The surface that this 90-residue minibinder covers on the ribonuclease P protein component of Alistipes spans helices, strands and loops, with lysines and arginines lying around a nonpolar patch. All structures and binding effects described here are computed, not measured.

Target sequence: MNPAPDRSFPRRERLKSKKRIARLFEQGKGGFVYPVRYVLLDDSAEESVAGKDRSLSVLIAVPKRHHKRAVERNLLKRRMREAYRLNKQALSGILPGPYALGLLYASGDVAGYLQIESAVRKIIRILREQA

Starting binder: NEVDYGDEPMSEEGYDAEVQFYWSLNELNRLLRILRAKGQDKTADYFAEKAEYLIKKMEKNENDIPILEELTEKLDALIDEVEKILKALQ

Folding the sequences together gives this model.
């Protein structure tokens, strides 16, 4: 009997390491699927994270530069988190730790959930094919 | 053997400020690469030196959220300047 698929997004899956956040932006590679930009970091060279059995670490962000109101940023973050949470099973076992993934809202408009989910699903498909 | 501070919990405000700083820096660096591709190396160097000063200031003021937000605003102002220059080159 398989347990139910895990659709949670627990704290340990969130990328919170200052050093890893810096490396993600400095060394990460990815692309853009309107309205979401993604960056992926293979962090396997870092001894402190290598050898630990960890889930993929994920950063989700909305820039202040184009979205000055916190309510708007929180709405877009929530849409991206929900889109990721509902679709992350397609990455199960593909990008284990020590990978880090950034999903970055890179549009000046306020996209609806369906557009954001379509982008996140396509990004996940791209990441699966590159593995 | 190093101790990695990166796994300690951050406040949501501190986390957001850190991510915003690195995102703005990455955006500026992308625009500087476009400037260089258009032959504007001296202009790109000018902005790169300003960005490096902001990075060094951030490194000296670790975990200071108000300073980090101020530095991000300065990066965003640099981005605005470079975007105007790039638009003028079209």
């Amino acid at each position: 009997m398989n347990p139910a698929p895990d659709r949670s997004f627990p704290r340990r899956e969130r990328l919170k390491s200052k050093k890893r956040i810096a490396r993600l932006f400095e060394q990460g590679k990815g692309g853009f699927v309107y309205p979401v930009r993604y960056v992926l970091l293979d962090d396997s060279a870092e001894e402190s994270v290598a050898g630990k059995d960890r889930s993929l670490s994920v950063l989700i962000a909305v820039p202040k530069r184009h979205h000055k109101r916190a309510v708007e940023r929180n709405l877009l973050k929530r849409r991206m988190r929900e889109a990721y949470r509902l679709n992350k099973q397609a990455l199960s076992g593909i990008l284990p730790g020590p990978y880090a993934l950034g999903l970055l809202y890179a549009s000046g408009d306020v996209a609806g959930y369906l557009q954001i989910e379509s982008a996140v699903r396509k990004i996940i498909r791209i990441l699966r094919e590159q593995a | 053997n190093e101790v990695d501070y990166g796994d300690e919990p951050m406040s949501e405000e501190g986390y957001d400020a850190e991510v915003q700083f690195y995102w703005s820096l990455n955006e500026l660096n992308r625009l500087l690469r476009i400037l260089r591709a258009k032959g504007q190396d001296k202009t790109a160097d000018y902005f790169a030196e300003k960005a490096e000063y902001l990075i060094k200031k951030m490194e000296k003021n670790e975990n200071d959220i108000p300073i980090l937000e101020e530095l991000t605003e300065k990066l965003d102002a640099l981005i605005d300047e470079v975007e105007k220059i790039l638009k003028a080159l079209q």

Each mutant is made from, and compared with, the parent sequence, meaning the best design up to that point.

Binder Asp7, in a loop, only grazes target Ser17. Is D7H a neutral change as far as binding goes?

Result: Yes, it is predicted to be neutral. His7 has no lasting partner, and the old contact probably contributes little. The starting binder remains the parent sequence.

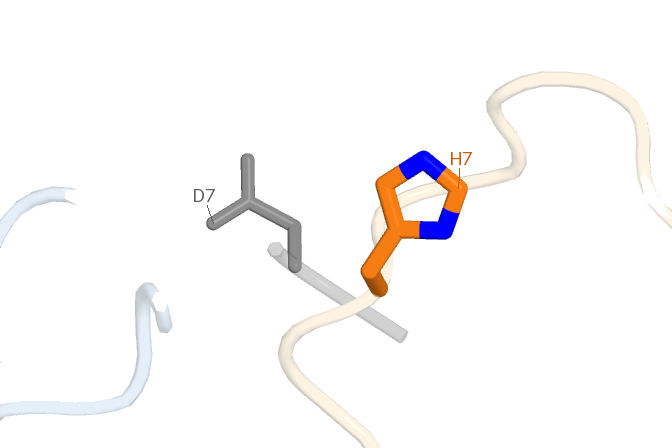
D7H, with the old side chain in gray and the new in orange; target residues, blue in the close-ups, are too distant to appear here. Dashes in these pictures mark polar contacts in a single prediction; some don't hold up in repeat predictions, and the text doesn't count them.

Binder Asn63, also in a loop, hydrogen-bonds to target Lys18. In which direction does N63S shift affinity?

Result: Neither; predicted affinity is about the same, and the mutation is not kept. The binder shifts on the target, but serine also hydrogen-bonds to Lys18, so either small polar side chain seems to serve.

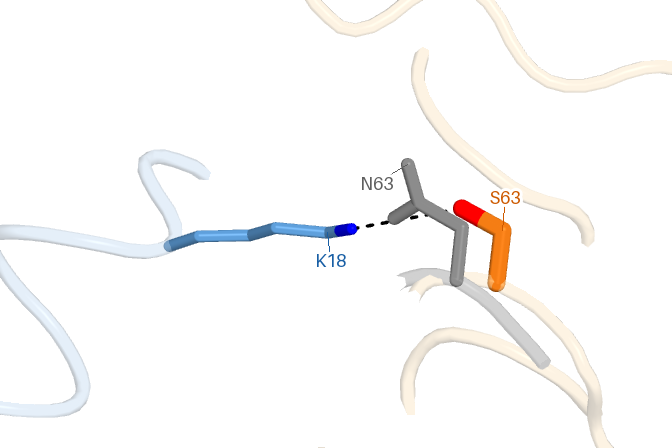
N63S beside target Lys18.

Ile55, in the binder's second helix, has no stable contact with the target. True or false: with I55K, the binder no longer binds as well as the parent sequence?

Result: False; it is predicted to bind better. Lys55 forms a salt bridge with target Glu26, and this pairing of opposite charges likely explains the gain. I55K joins the parent sequence.

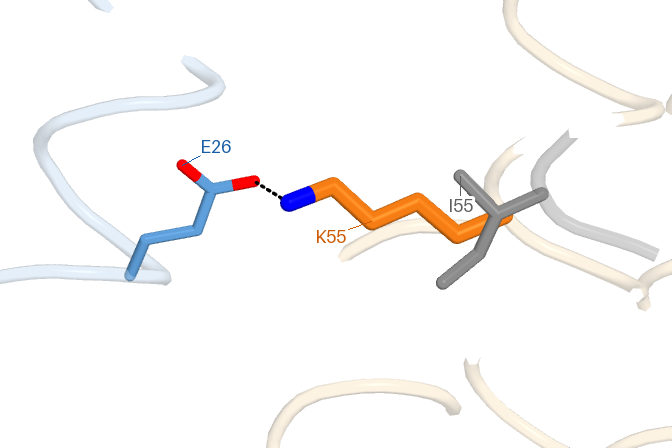
I55K beside target Glu26.

Binder loop residue Glu8 rests against target Lys16. What does E8A do to binding?

Result: Nothing notable; modelled binding holds steady. Ala8 makes no lasting contact and binder Asp7 slips off target Ser17, suggesting that this loop matters little. The parent sequence is unchanged.

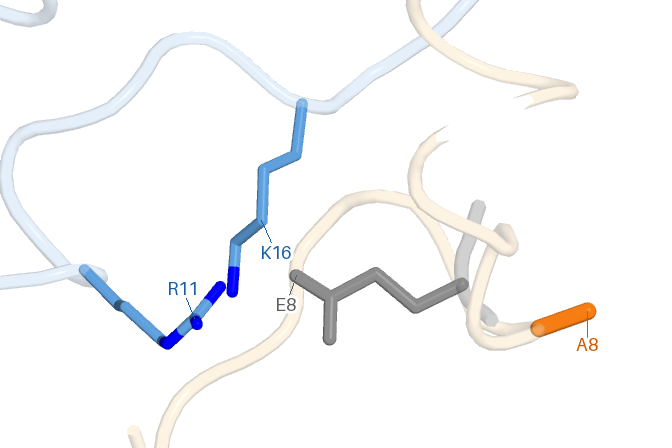
E8A with target Arg11 and Lys16.

Glu12, in the binder's first helix, forms a salt bridge with target Arg14. Briefly: E12R and binding?

Result: No predicted effect, so Glu12 stays. The bridge disappears, as does the packing of binder Tyr15 against Arg14, but a new salt bridge from binder Glu18 to target Lys18 may compensate.

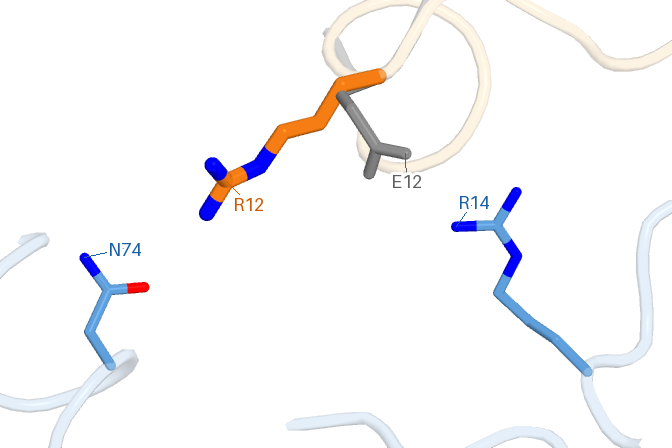
E12R with target Arg14 and Asn74.

Trp23, in the binder's first helix, lies across target Phe25, Ala61, Pro63, Leu104, Tyr105 and Ala106. Is W23K a neutral change?

Result: No, it is predicted to be severely detrimental and is discarded. Lys23 touches only Pro63, and binder Val19 loses target Ile21. Placing a charge on this largely nonpolar patch is probably costly, because lysine gives up water without gaining a partner.

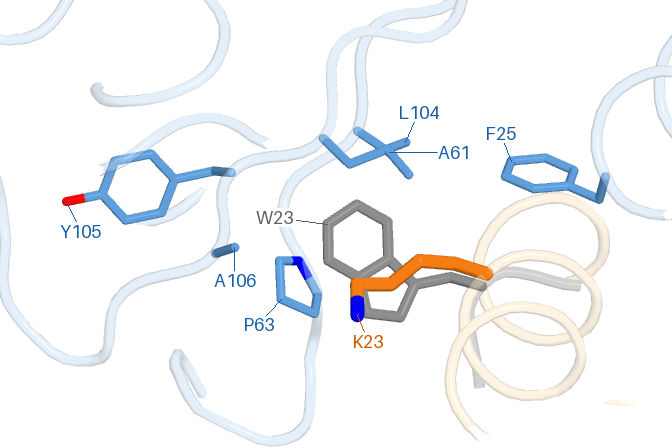
W23K with target Phe25, Ala61, Pro63, Leu104, Tyr105 and Ala106.

Binder Tyr15, on the same helix, leans on target Arg14 and Ile21 and hydrogen-bonds to the backbone of target Leu15. Which way does Y15W move affinity?

Result: Neither way; expected affinity is essentially unchanged, and Tyr15 stays. Tryptophan preserves the hydrogen bond and packs against target Ile21 and Leu59. Either aromatic hydrogen-bond donor appears to fit.

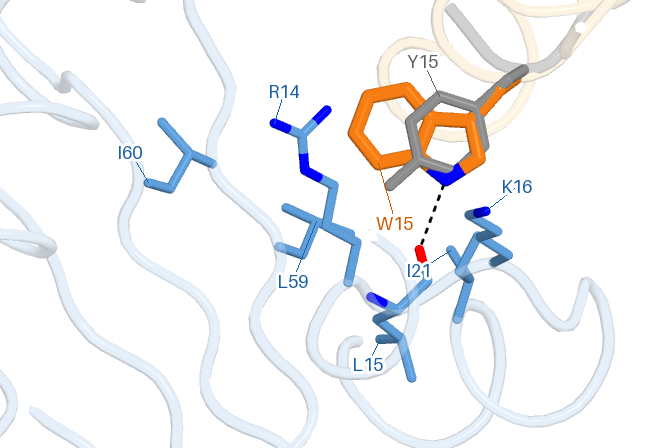
Y15W with target Arg14, Leu15, Lys16, Ile21, Leu59 and Ile60.

Binder Asp16, the next residue, forms a salt bridge with target Lys77. True or false: the D16G mutant binds less well than the parent sequence?

Result: False; it is predicted to bind about as well, though it is not kept. The bridge is gone, binder Val19 leaves target Ile21, and binder Asn26 loses its hydrogen bond to the backbone of target Phe25. The contacts do not explain why these losses are tolerated.

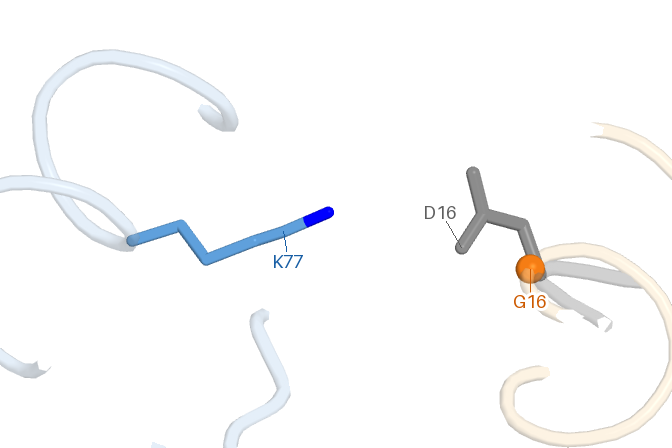
D16G beside target Lys77.

Glu83, in the binder's third helix, forms a salt bridge with Arg65 in a target loop. What does E83K do to binding?

Result: It weakens predicted binding, so Glu83 stays. Lys83 puts a positive charge near Arg65. Binder Asp76 now pairs with that arginine, but apparently cannot make up for the lost bridge and the likely repulsion.

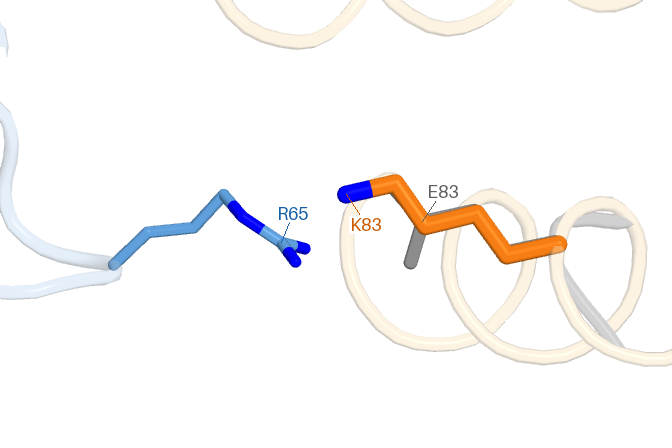
E83K beside target Arg65.

Binder Glu12 and Glu83 pair with target Arg14 and Arg65, respectively. Briefly: E12H plus E83L, and binding?

Result: The pair is predicted to impair it, and neither is kept. His12 has no stable contact and Leu83 merely brushes Arg65. Binder Tyr15 also leaves Arg14, and binder Asn26 loses its hydrogen bond to the target. The earlier single mutants point toward position 83, but this one cannot separate the effects.

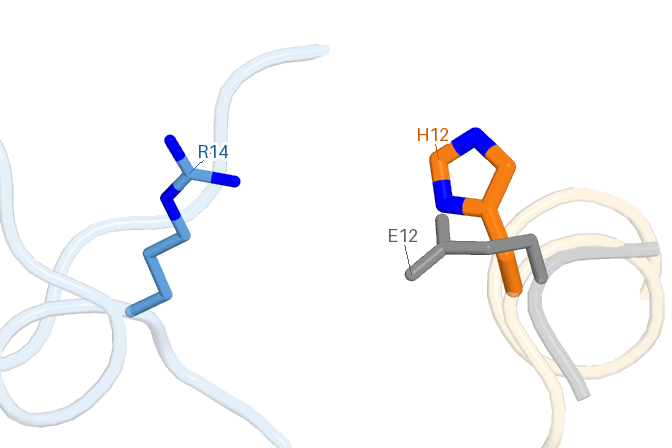
E12H, one of the two mutations, beside target Arg14.

Binder Lys55 reaches from the second helix to pair with target Glu26. Is K55N neutral for binding?

Result: No, it is computed to be detrimental, and Lys55 stays. The shorter, uncharged asparagine finds no steady partner, although binder Met10 gains contact with target Lys16. With both isoleucine and asparagine trailing lysine, the salt bridge is the likely difference.

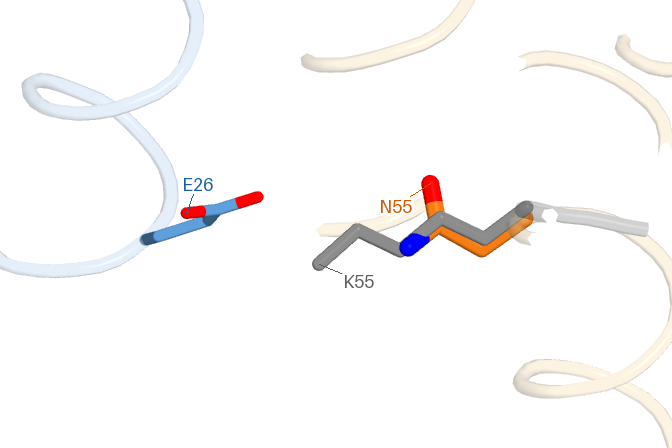
K55N beside target Glu26.

Binder Tyr5 sits in a loop without any persistent target contact. In which direction does Y5S shift affinity?

Result: Neither; modelled affinity is much the same, and the parent sequence stands. Ser5 is equally unengaged, as fits a position outside the interface. Binder Asn26 loses its hydrogen bond to target Phe25 at no evident cost.

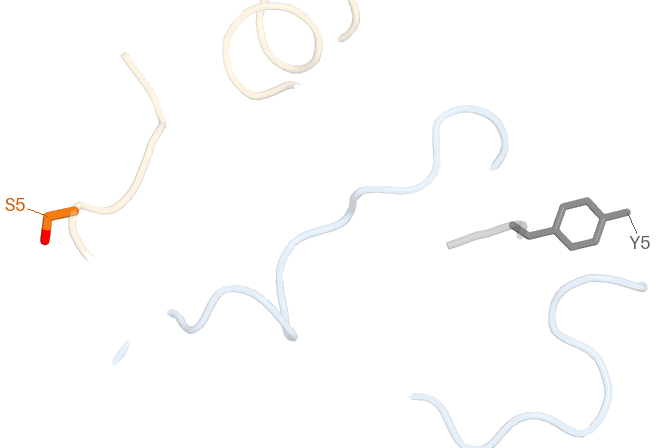
Y5S, with no target residue near enough to be drawn.

In the binder's third helix, Ile79 packs against target Arg65 while Glu83 pairs with its charge. True or false: with I79W and E83K together, the binder no longer matches the parent sequence?

Result: True, it is predicted to bind less well, and both mutations are dropped. Trp79 still lies against Arg65, but Lys83 has no lasting contact. Among other shifts, binder Glu12 and Asp76 gain salt bridges to target Arg81 and Arg65, while binder Asp7 and Asn26 lose hydrogen bonds. Losing the Glu83 bridge could account for the decline, leaving the effect of I79W unknown.

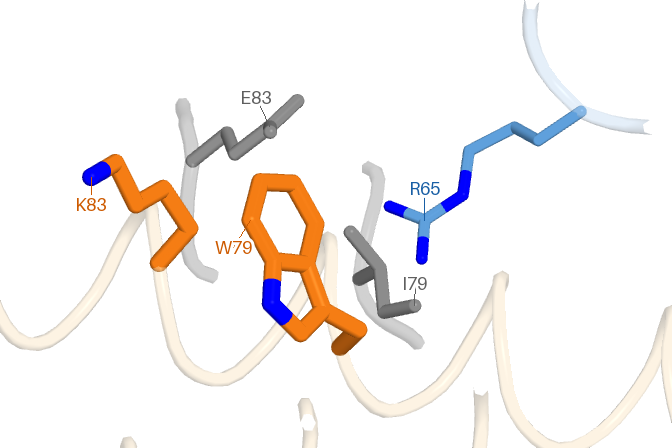
I79W and E83K around target Arg65.

Tyr22, in the binder's first helix, sits against Ala22 and Phe25 of a target helix. What does Y22W do to binding?

Result: It strengthens predicted binding. Trp22 keeps both contacts and extends to target Ile21 and Glu26, although binder Val19 loses Ile21. The larger ring system probably covers this helix face more fully. Y22W is carried forward.

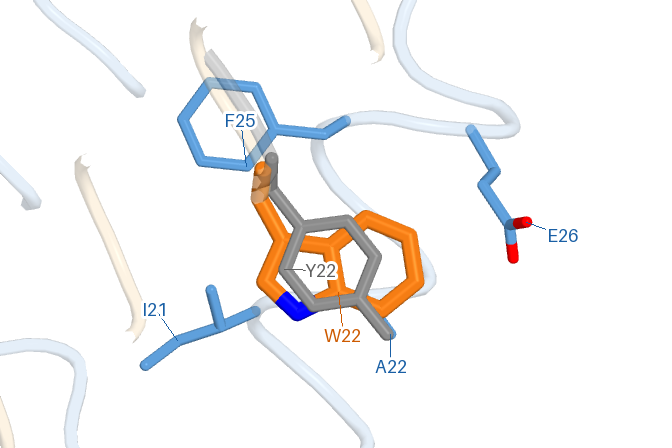
Y22W with target Ile21, Ala22, Phe25 and Glu26.

Binder Glu18, one turn away, lies alongside target Lys18. Briefly: E18Q and binding?

Result: No effect is predicted, and the mutation is not kept. Glutamine also packs against Lys18, and binder Val19 regains target Ile21. The negative charge seems dispensable here.

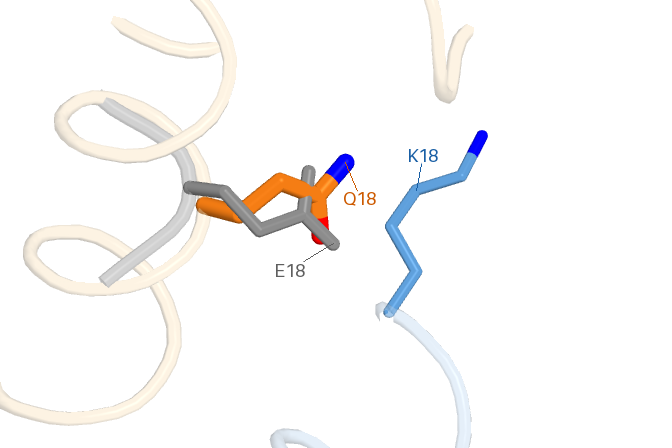
E18Q beside target Lys18.

Binder Asn26, further along the first helix, touches target Phe25 and hydrogen-bonds to its backbone. Is N26Y a neutral change?

Result: No, it is predicted to be beneficial. Tyr26 gives up the hydrogen bond but packs against Phe25 and the target's strand residues Arg37 and Val39. The broader aromatic contact likely outweighs a bond that earlier mutants lose without penalty. N26Y enters the parent sequence.

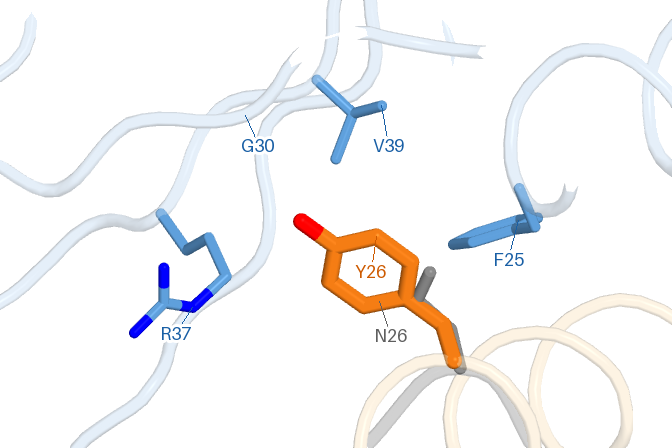
N26Y with target Phe25, Gly30, Arg37 and Val39.

Binder Glu18 touches target Lys18, while binder Trp23 covers target Phe25, Ala61, Val62, Pro63, Leu104, Tyr105 and Ala106. Which way do E18F and W23A together shift affinity?

Result: Upward; predicted affinity rises, and both are kept. Phe18 packs against target Lys18 and Ile21, and binder Glu62 also meets Lys18, whereas Ala23 only skims Phe25, Pro63 and Leu104. The new packing may offset the lost tryptophan, and alanine, unlike lysine, brings no charge to the nonpolar patch. Neither mutation is tested alone, so neither can take the credit.

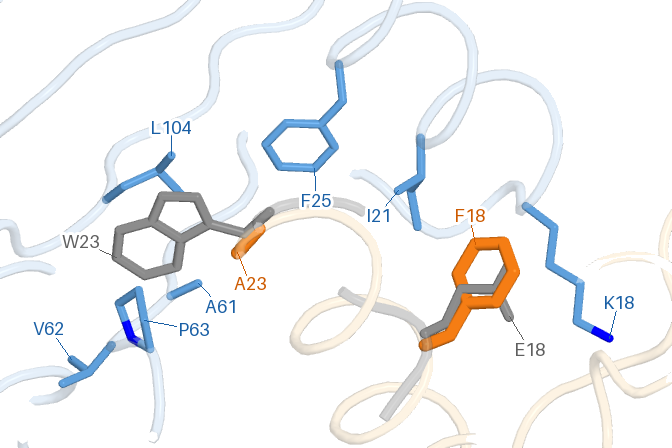
E18F and W23A with target Lys18, Ile21, Phe25, Ala61, Val62, Pro63 and Leu104.

The best design overall carries E18F, Y22W, W23A, N26Y and I55K. It is predicted to bind far better than the starting binder, and its interface is modelled with confidence.

Final binder: NEVDYGDEPMSEEGYDAFVQFWASLYELNRLLRILRAKGQDKTADYFAEKAEYLKKKMEKNENDIPILEELTEKLDALIDEVEKILKALQ

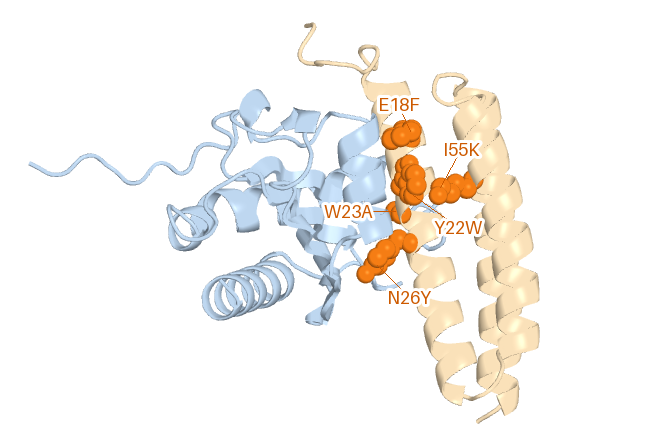
The final complex, with the target in pale blue, the binder in pale orange and the side chains that differ from the start as orange spheres.

Against this target, the predictions favor an aromatic face on the binder's first helix. Trp22 and Tyr26 together cover target Ile21, Phe25 and Val39, and position 15 accepts tyrosine or tryptophan, each bonding to the backbone of target Leu15. Binder Phe18 extends that face, though it is supported only in combination with Ala23. Binder Val19 packs against target Leu59 and binder Gln20 hydrogen-bonds to the backbone of target Val62 and Lys64, but neither position is varied.

Around this face, the predictions favor two charge pairs: binder Lys55 with target Glu26, and binder Glu83 with target Arg65. They tolerate the single mutations tried at binder positions 5, 7, 8, 12, 16 and 63, so not every salt bridge appears to matter equally. They disfavor removing the positive charge at binder position 55, giving up the acid at 83, and placing lysine at 23 against the target's nonpolar patch.